A helical minibinder against methylaspartate mutase

A tryptophan near the start of a helix marked the site studied on methylaspartate mutase from Amycolatopsis. Small and aliphatic side chains followed it along the helix, leading to a glutamate and an arginine, with loops and another helix alongside.

Target sequence: MKIVLCGLDPAAWSLLALQVVLERAGHDLRALGARPPIEVILGACRRERPGCLLLSTALGADGTPVLRRVRAGLAPARLPVVLAGRLGGTRDELLARGFDEVFPVAATDPGAAVAALRAYLAQAVVGGKAGENPPYHPRRVSPGVR

Starting binder, 87 residues: SKEKLEEMGKEFMEIAKEAKKEYDEIKDKSPEKVKELEEEVKKKLNELIDKYPELEDEIQGLVGAFNFFGIGLLEAVEEMIEKIINS

Backbone model:
């Protein structure tokens, strides 16, 4: 799958290990580094047409402002946005904000979040065409038909 | 084996320590040098994974520790790595 990777922290050098693991799992990553401007994120998503935008934080940064701006700037396109790391909210709270999935990491088992993320991405590849959005929207069915 | 796991853990930790040291030395100076460091670190991580193909799950644990805890707490990362090695 093609993935745009964005770090929410001021420094993103630690993301390289995650990037390597995901690339070796067969994904094509476009890493944008630490706290890229929203216009850079939108430009990459429009140009690359990824299957997923992955937001990562080691410091519990709030990804909701990025999520909102991406949703608004790519509308009506349906890009999955997922969040991994040391999260500042529960899964239920973050899903209610509009994240498609979240991968909380715990110090007791930091590999479990990576494994869950890999499983999610592998399932998304099986369920659809990897690395591309459809070229057109499905035709809308008229609501007057029973 | 535990011996291979300890050897791998030491090699991973050396990559992490060197990367942090070099990053701290160039952090605010040059975007080009940061990118060069990132490519070098990625190369070293790939070589490590290739050397220990049977330790994929353990390396995934180290990746989680480094990626989500490594920015300010290398000592914490060392402790997590030791727990993974000794579990």
């Amino acid at each position: 799958m093609k993935i745009v990777l964005c770090g929410l922290d001021p420094a993103a050098w630690s993301l390289l290990a995650l990037q390597v693991v995901l690339e070796r799992a067969g994904h094509d990553l476009r890493a944008l580094g630490a706290r890229p401007p929203i216009e850079v994120i939108l430009g990459a998503c429009r140009r690359e047409r990824p299957g997923c935008l992955l937001l990562s934080t080691a410091l519990g940064a709030d990804g909701t402002p990025v999520l909102r701006r991406v949703r608004a700037g790519l509308a009506p396109a349906r890009l999955p946005v997922v969040l991994a790391g040391r999260l500042g909210g529960t899964r239920d709270e973050l899903l209610a904000r509009g994240f498609d999935e979240v991968f909380p990491v715990a110090a007791t088992d930091p590999g479990a979040a990576v494994a869950a993320l890999r499983a999610y991405l592998a399932q998304a590849v099986v369920g659809g065409k990897a690395g591309e959005n459809p070229p057109y929207h499905p035709r809308r069915v008229s609501p007057g038909v029973r | 084996s535990k011996e291979k796991l300890e050897e791998m853990g030491k090699e991973f930790m050396e990559i992490a320590k060197e990367a942090k040291k070099e990053y701290d030395e160039i952090k605010d100076k040059s975007p080009e040098k940061v990118k060069e460091l990132e490519e070098e670190v990625k190369k070293k991580l790939n070589e490590l994974i290739d050397k220990y193909p049977e330790l994929e799950d353990e390396i995934q644990g180290l990746v989680g520790a480094f990626n989500f805890f490594g920015i300010g707490l290398l000592e914490a990362v060392e402790e997590m790595i030791e727990k993974i090695i000794n579990s």

All structures and outcomes here were computed, and none came from an experiment.

In the starting model, the binder's first helix lay against target Trp13, its second ran from target Leu16 to Arg24, and its third reached the loops around target Arg86 and Val105. Each round mutated the baseline, the best design up to that point, and was compared with it. Mutations were always in the binder.

Round 1 changed Ile49 to Ser, which was predicted to be highly detrimental to binding. Ile49, in the second helix, had rested against target Arg24, and the variant could not be placed reliably on the target. A short, polar serine probably could not support the nonpolar stem of the arginine as isoleucine had.

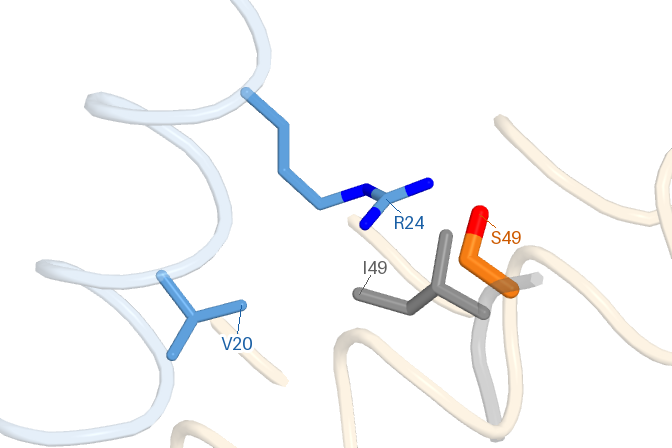
Ile49 to Ser near target Val20 and Arg24, overlaid on the earlier pose, with the old side chain gray, the new one orange and target residues blue. Dashes in these pictures mark polar contacts in a single prediction; a bond that most other predictions lack is treated as absent in the text.

With Phe66 to Met in round 2, the binder was predicted to hold the target about as tightly, and the baseline stood. The ring, in the third helix, had touched target Trp13, Ser14 and Ala17. Methionine kept Trp13 and Ser14, while binder Met80 lost target Ala107. A flexible hydrophobic side chain seemed an adequate substitute for the ring.

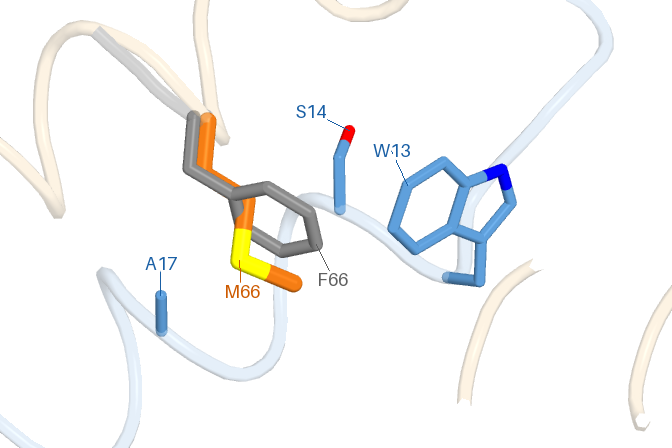
Phe66 to Met beside target Trp13, Ser14 and Ala17.

Round 3 combined Leu45 to Ile, Asn46 to Asp and Phe68 to Thr, and predicted engagement faded sharply. Leu45 had covered target Ala17 and Val20, Asn46 had hydrogen-bonded to target Arg24, and Phe68 had reached target Ala84, Gly85 and Val105. No dependable arrangement emerged. Loss of the large ring was a plausible cause, but could not be separated from the other mutations.

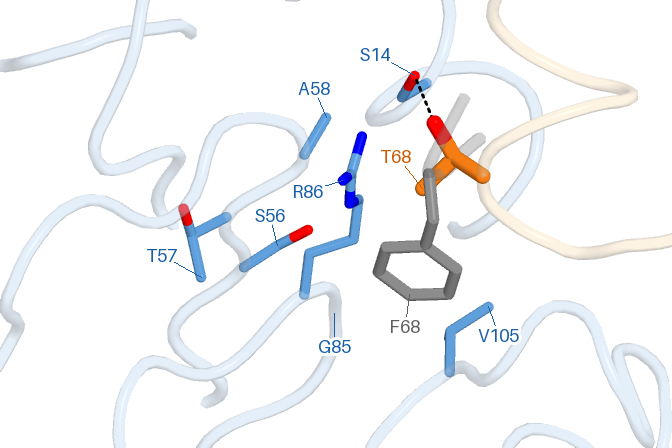
Phe68 to Thr among target Ser14, Thr57, Gly85, Arg86 and Val105.

In round 4, Tyr23 to Ile with Gln60 to Trp was detrimental to computed binding. Tyr23 had lain against target Ala11 and Trp13, while Gln60 had touched target Val114 and Ala115 and hydrogen-bonded to Arg118. The variant's position was uncertain, and either the lost aromatic surface or the bulky replacement of a polar group could have mattered.

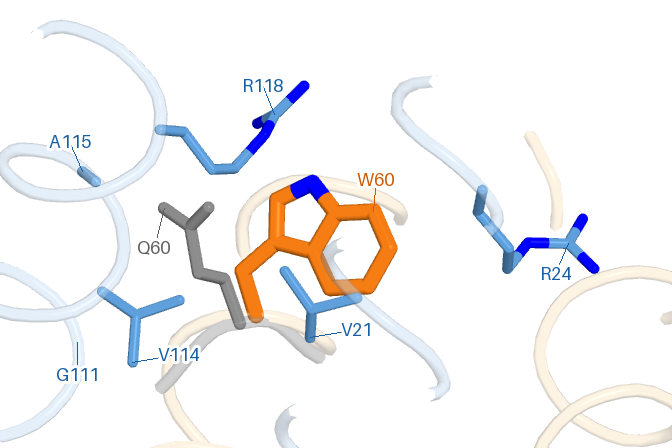
Gln60 to Trp near target Val21, Val114, Ala115 and Arg118.

With Lys20 to Met, Val41 to Trp and Leu45 to Val in round 5, the binder was expected to bind far less tightly. The original residues had met target Trp13, Leu16, and Ala17 with Val20, respectively, and the variant found no convincing fit. Enlarging one side chain and shortening another a turn away may have spoiled the match between helices, though no mutation was tested alone.

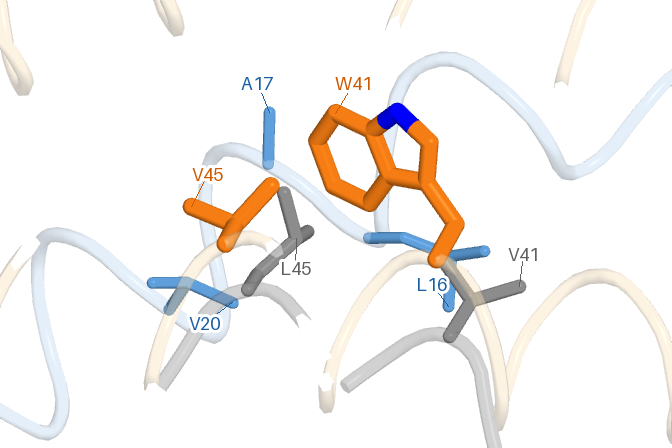
Leu45 to Val and Val41 to Trp opposite target Leu16, Ala17 and Val20.

Round 6 changed Asn46 to Tyr, and modelled engagement weakened. The small amide had formed a hydrogen bond with target Arg24, which a much longer aromatic side chain perhaps could not reproduce. The new complex was too uncertain to confirm this, and the starting design remained the baseline.

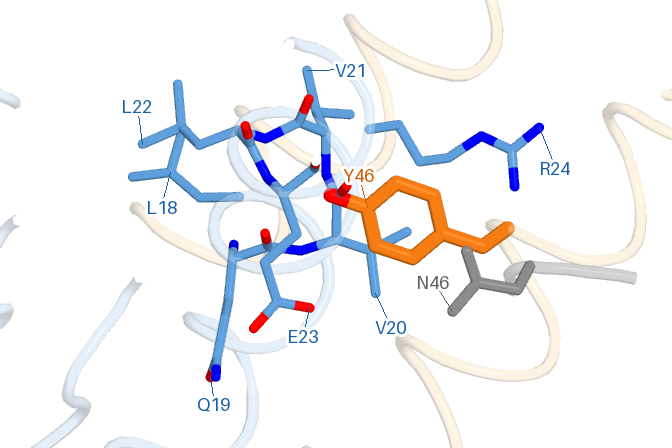
Asn46 to Tyr, overlaid on the earlier pose, near target Val20, Glu23 and Arg24.

Round 7 introduced Gln60 to Glu, Gly64 to Leu and Phe69 to Tyr, which together were predicted to benefit binding. Glu60 made a salt bridge with target Arg118 in place of a hydrogen bond and leaned on Val21. Gly64 had only grazed target Pro110 and Val114, whereas leucine pressed against both and against Ala17. Tyr69 kept the ring's contacts with target Arg86 and Val105 through Ala107, adding hydrogen bonds to the backbone of Val105 and Ala107.

Nearby, binder Leu37 and Val41 gained target Trp13 and binder Glu56 paired with target Arg24, while binder Lys20, Glu38 and Leu45 lost contacts. Charge pairing, a filled gap and a well-placed hydroxyl could each have helped. All three mutations entered the baseline.

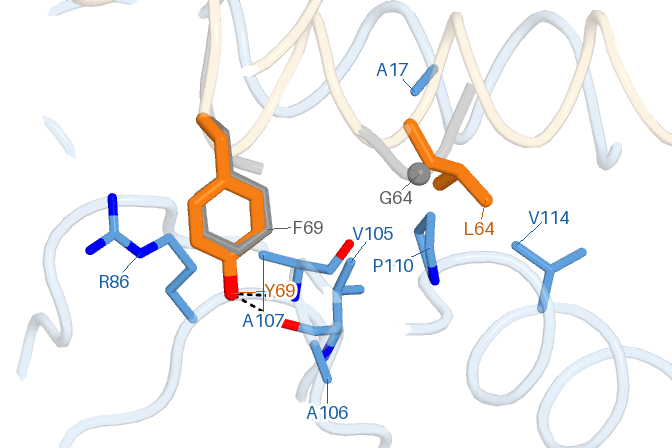
Phe69 to Tyr and Gly64 to Leu with target Ala17, Arg86, Val105, Ala107, Pro110 and Val114.

With Ala65 to Leu in round 8, the binder was predicted to bind more tightly. Alanine had scarcely reached target Pro110, but leucine lay against both Pro110 and Ala107, apparently covering more of this nonpolar patch. Binder Glu38 regained target Leu16, although binder Leu64 and Met80 lost target Ala17 and Pro110, respectively. Leu65 was kept.

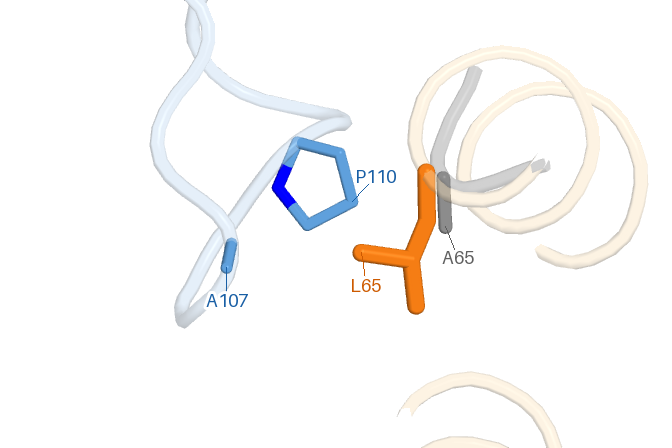
Ala65 to Leu beside target Ala107 and Pro110.

Round 9 paired Asp50 to Leu with Glu60 to Arg, and computed engagement fell steeply. The acids had formed salt bridges with target Arg24 and Arg118, respectively, and the variant had no trustworthy placement. Removing both while bringing a positive charge toward the arginines was probably unfavorable, though each mutation's share was unknown.

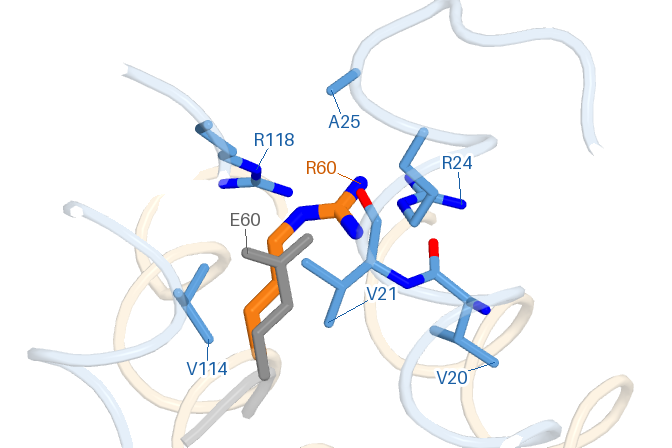
Glu60 to Arg, overlaid on the earlier pose, near target Val21, Arg24 and Arg118.

In round 10, Asn67 to Asp was detrimental to predicted binding. In the baseline, Asn67 touched target Trp13 and Ala17; aspartate met Ala11 instead, and the binder shifted. Binder Glu56 and Asp57 gained contacts, but Leu64 left target Val114 and Phe68 left target Ser14 and Leu18. A charge may have been poorly tolerated so close to the target helix.

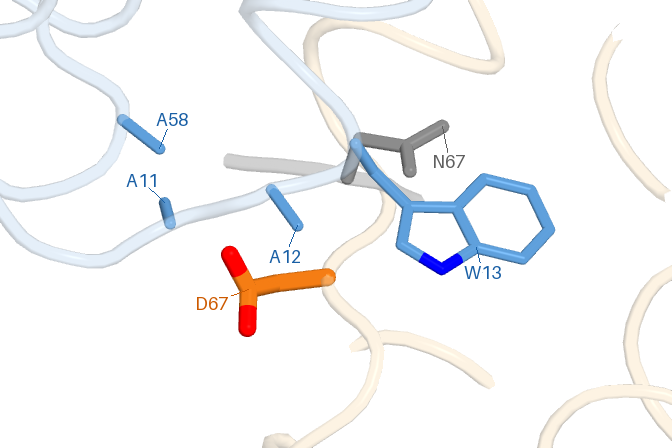
Asn67 to Asp near target Ala11, Ala12 and Trp13, with the old binder overlaid on the new pose.

With Asn67 to Gly in round 11, the binder was predicted to bind far more tightly. The side-chain contacts with target Trp13 and Ala17 gave way to a hydrogen bond between the backbones of Gly67 and target Ser14. Binder Val63 gained target Val20, and binder Leu64 gained target Ala17 and Val21. Having no side chain presumably allowed a closer approach than either asparagine or aspartate did. Gly67 joined the baseline.

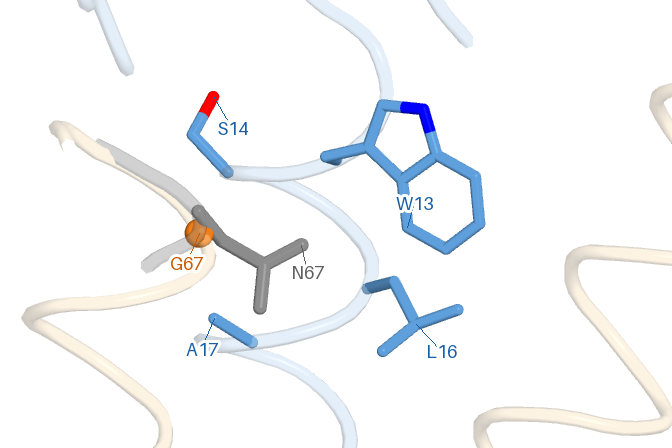
Asn67 to Gly beside target Trp13, Ser14, Leu16 and Ala17.

Round 12 combined Glu60 to Ile and Phe68 to Pro, and modelled engagement declined. Isoleucine traded the salt bridge with target Arg118 for wider nonpolar contact. Phe68 had nestled among target Ser14, Leu18, Thr57, Ala58, Gly85, Arg86 and Val105, its backbone hydrogen-bonded to Arg86. Proline made no lasting contact, and the binder moved. The vacated pocket and proline's tendency to distort helices offered likely explanations, though the pairing left the cause open.

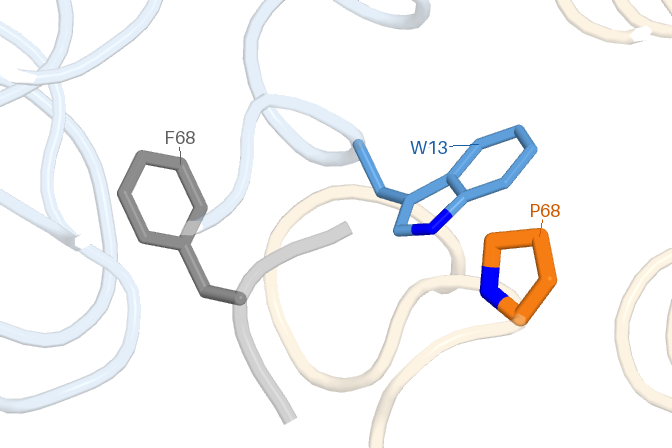
Phe68 to Pro with target Trp13, the old binder overlaid on the new pose.

In round 13, Tyr23 to Met with Glu60 to Trp was computed to be highly detrimental to binding. Methionine still touched target Trp13. Tryptophan spread over target Ala17, Val21 and Val114 but gave up the salt bridge to Arg118. Binder Phe68 lost its hydrogen bond to target Arg86, and binder Val63 lost target Val20. The large indole may have disturbed the third helix, although the methionine could also have contributed.

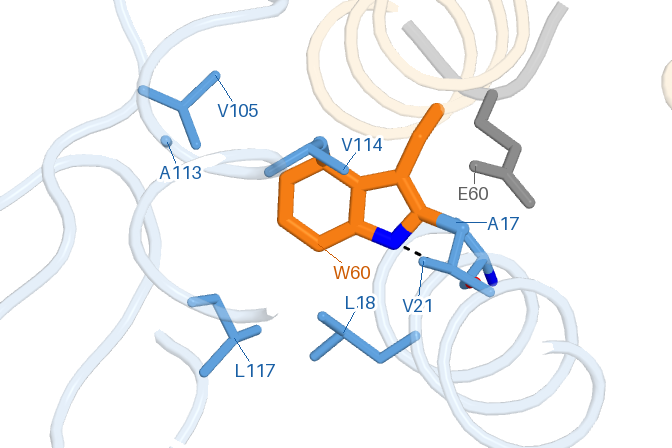
Glu60 to Trp among target Ala17, Leu18, Val21 and Val114.

With Glu38 to Leu and Glu56 to Gln in round 14, the binder was expected to bind more tightly. Leucine met the same target residues as glutamate, Trp13 and Leu16, and was plausibly a better match for their nonpolar surfaces. Gln56 lost the salt bridge to target Arg24 and only brushed the target. Binder Ala19, Val41 and Glu60 gained target Trp13, Leu16 and Val114, respectively. Both mutations were carried forward, their separate effects unresolved.

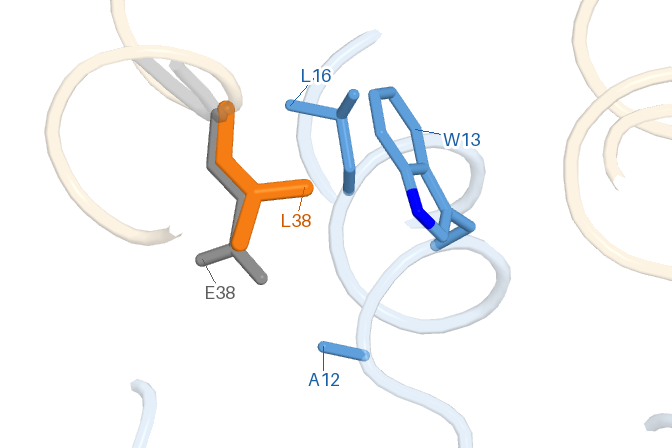
Glu38 to Leu beside target Ala12, Trp13 and Leu16.

Round 15 changed Ile71 to Met and Ala76 to Ile, and predicted engagement strengthened. Methionine touched target Trp13 as isoleucine had. In the fourth helix, Ile76 just reached target Ala107 where alanine had made no regular contact, and elsewhere binder Leu64 gained target Leu18. These small differences did not clearly explain the gain. Both mutations were retained.

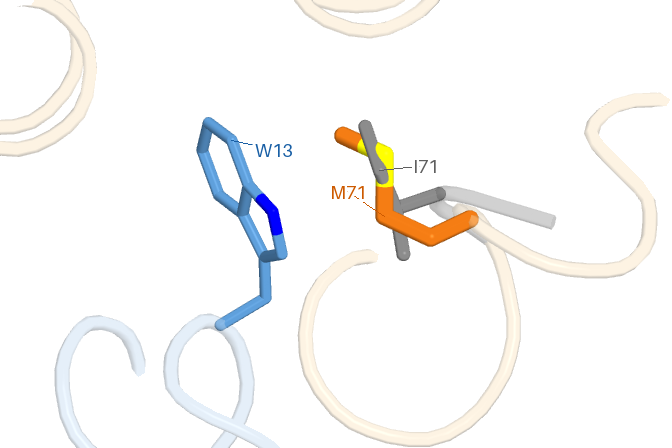
Ile71 to Met beside target Trp13.

In round 16, Glu60 to Tyr with Leu64 to Asp was severely detrimental to modelled binding. Tyrosine kept the contacts with target Val21 and Val114. Leu64 had filled a hydrophobic recess lined by target Ala17, Leu18, Val21, Val105 and Val114, of which aspartate only skimmed Val105. This pointed to the short, charged aspartate as the likelier cause, without isolating it.

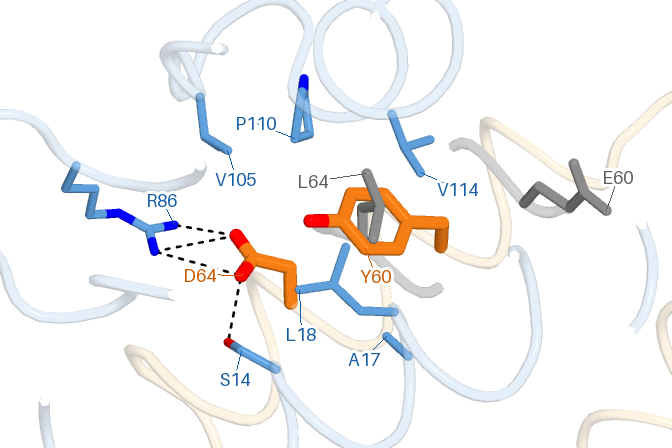
Leu64 to Asp and Glu60 to Tyr with target Ala17, Leu18, Val105 and Val114.

With Glu60 to Gln in round 17, the binder was predicted to bind about as tightly, and Glu60 stayed. Glutamate by then lay against target Val21 and Val114; glutamine kept Val114 and hydrogen-bonded to Arg118. A negative charge at this position thus seemed dispensable in this baseline.

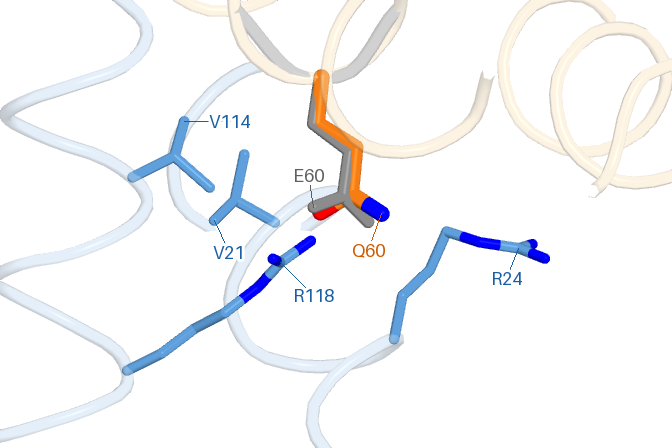
Glu60 to Gln near target Val21, Arg24, Val114 and Arg118.

Round 18 changed Gly61 to Ser, and computed engagement held roughly steady. Glycine had made glancing contact with target Pro110, Gly111 and Val114, and serine did so with Pro110 and Gly111, while binder Leu64 lost target Leu18. There seemed to be room for a small side chain but little for it to do, and it was not adopted.

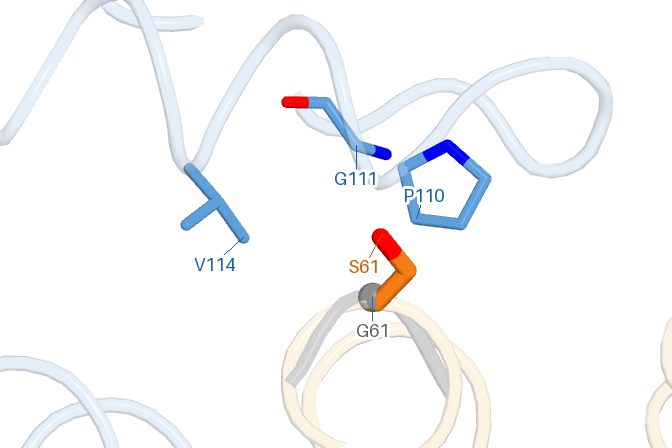
Gly61 to Ser near target Pro110, Gly111 and Val114.

In round 19, Lys42 to Arg was neutral for predicted binding. Both side chains lay along target Leu16 and formed a salt bridge with Glu23, suggesting that either long, positive residue could serve. Lys42 remained.

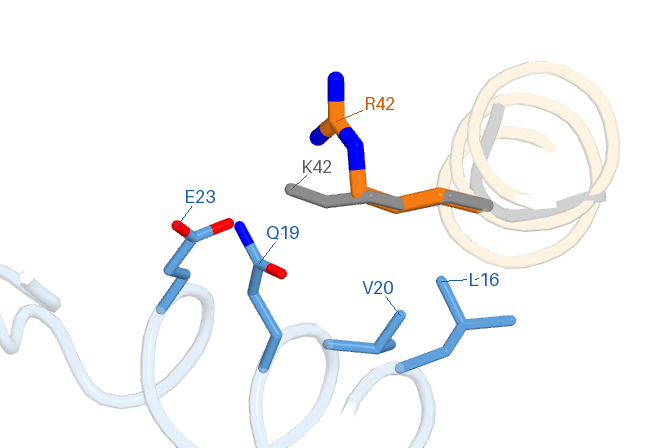
Lys42 to Arg beside target Leu16, Gln19, Val20 and Glu23.

The best design was the one reached in round 15, predicted to bind far better than the start and modelled with a confident interface. It carried Glu38 to Leu, Glu56 to Gln, Gln60 to Glu, Gly64 to Leu, Ala65 to Leu, Asn67 to Gly, Phe69 to Tyr, Ile71 to Met and Ala76 to Ile.

Final binder: SKEKLEEMGKEFMEIAKEAKKEYDEIKDKSPEKVKELLEEVKKKLNELIDKYPELQDEIEGLVLLFGFYGMGLLEIVEEMIEKIINS

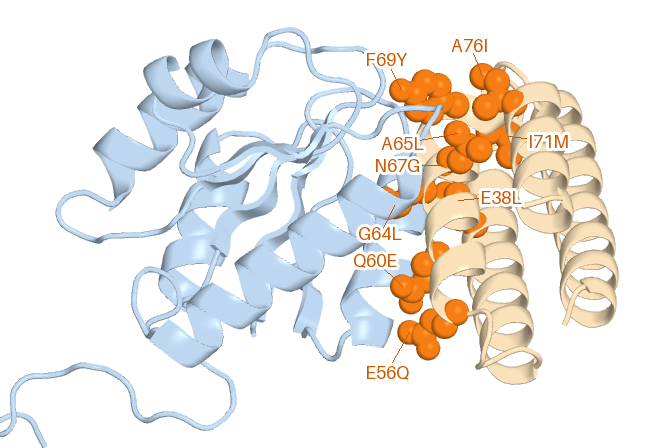
The final complex, with the target pale blue, the binder pale orange and side chains that differ from the start as orange spheres.

The predictions favored a closely fitting, largely hydrophobic third helix. The clearest evidence came from single mutations: glycine at binder position 67, against the backbone of target Ser14, and leucine at 65, over target Ala107 and Pro110. Combined mutations supported leucine at 64 in the recess between the target helices, phenylalanine at 68 in the pocket by target Gly85, and tyrosine at 69 along the loop backbone. Around target Trp13, the favored design offered nonpolar surface from binder Tyr23, Leu37, Leu38, Val41, Met71 and position 66, where phenylalanine and methionine had performed alike.

At the edges, the predictions favored lysine or arginine at binder position 42 facing target Glu23, binder Asn46, Ile49 and Asp50 around target Arg24, and glutamate or glutamine at 60. They disfavored serine at 49, tyrosine at 46 and aspartate at 67, each tested alone. With less certainty, because the mutations came in groups, they also argued against a charge at 64, loss of the ring at 23 or 68, replacement of Leu45, and a positive or bulky hydrophobic side chain at 60.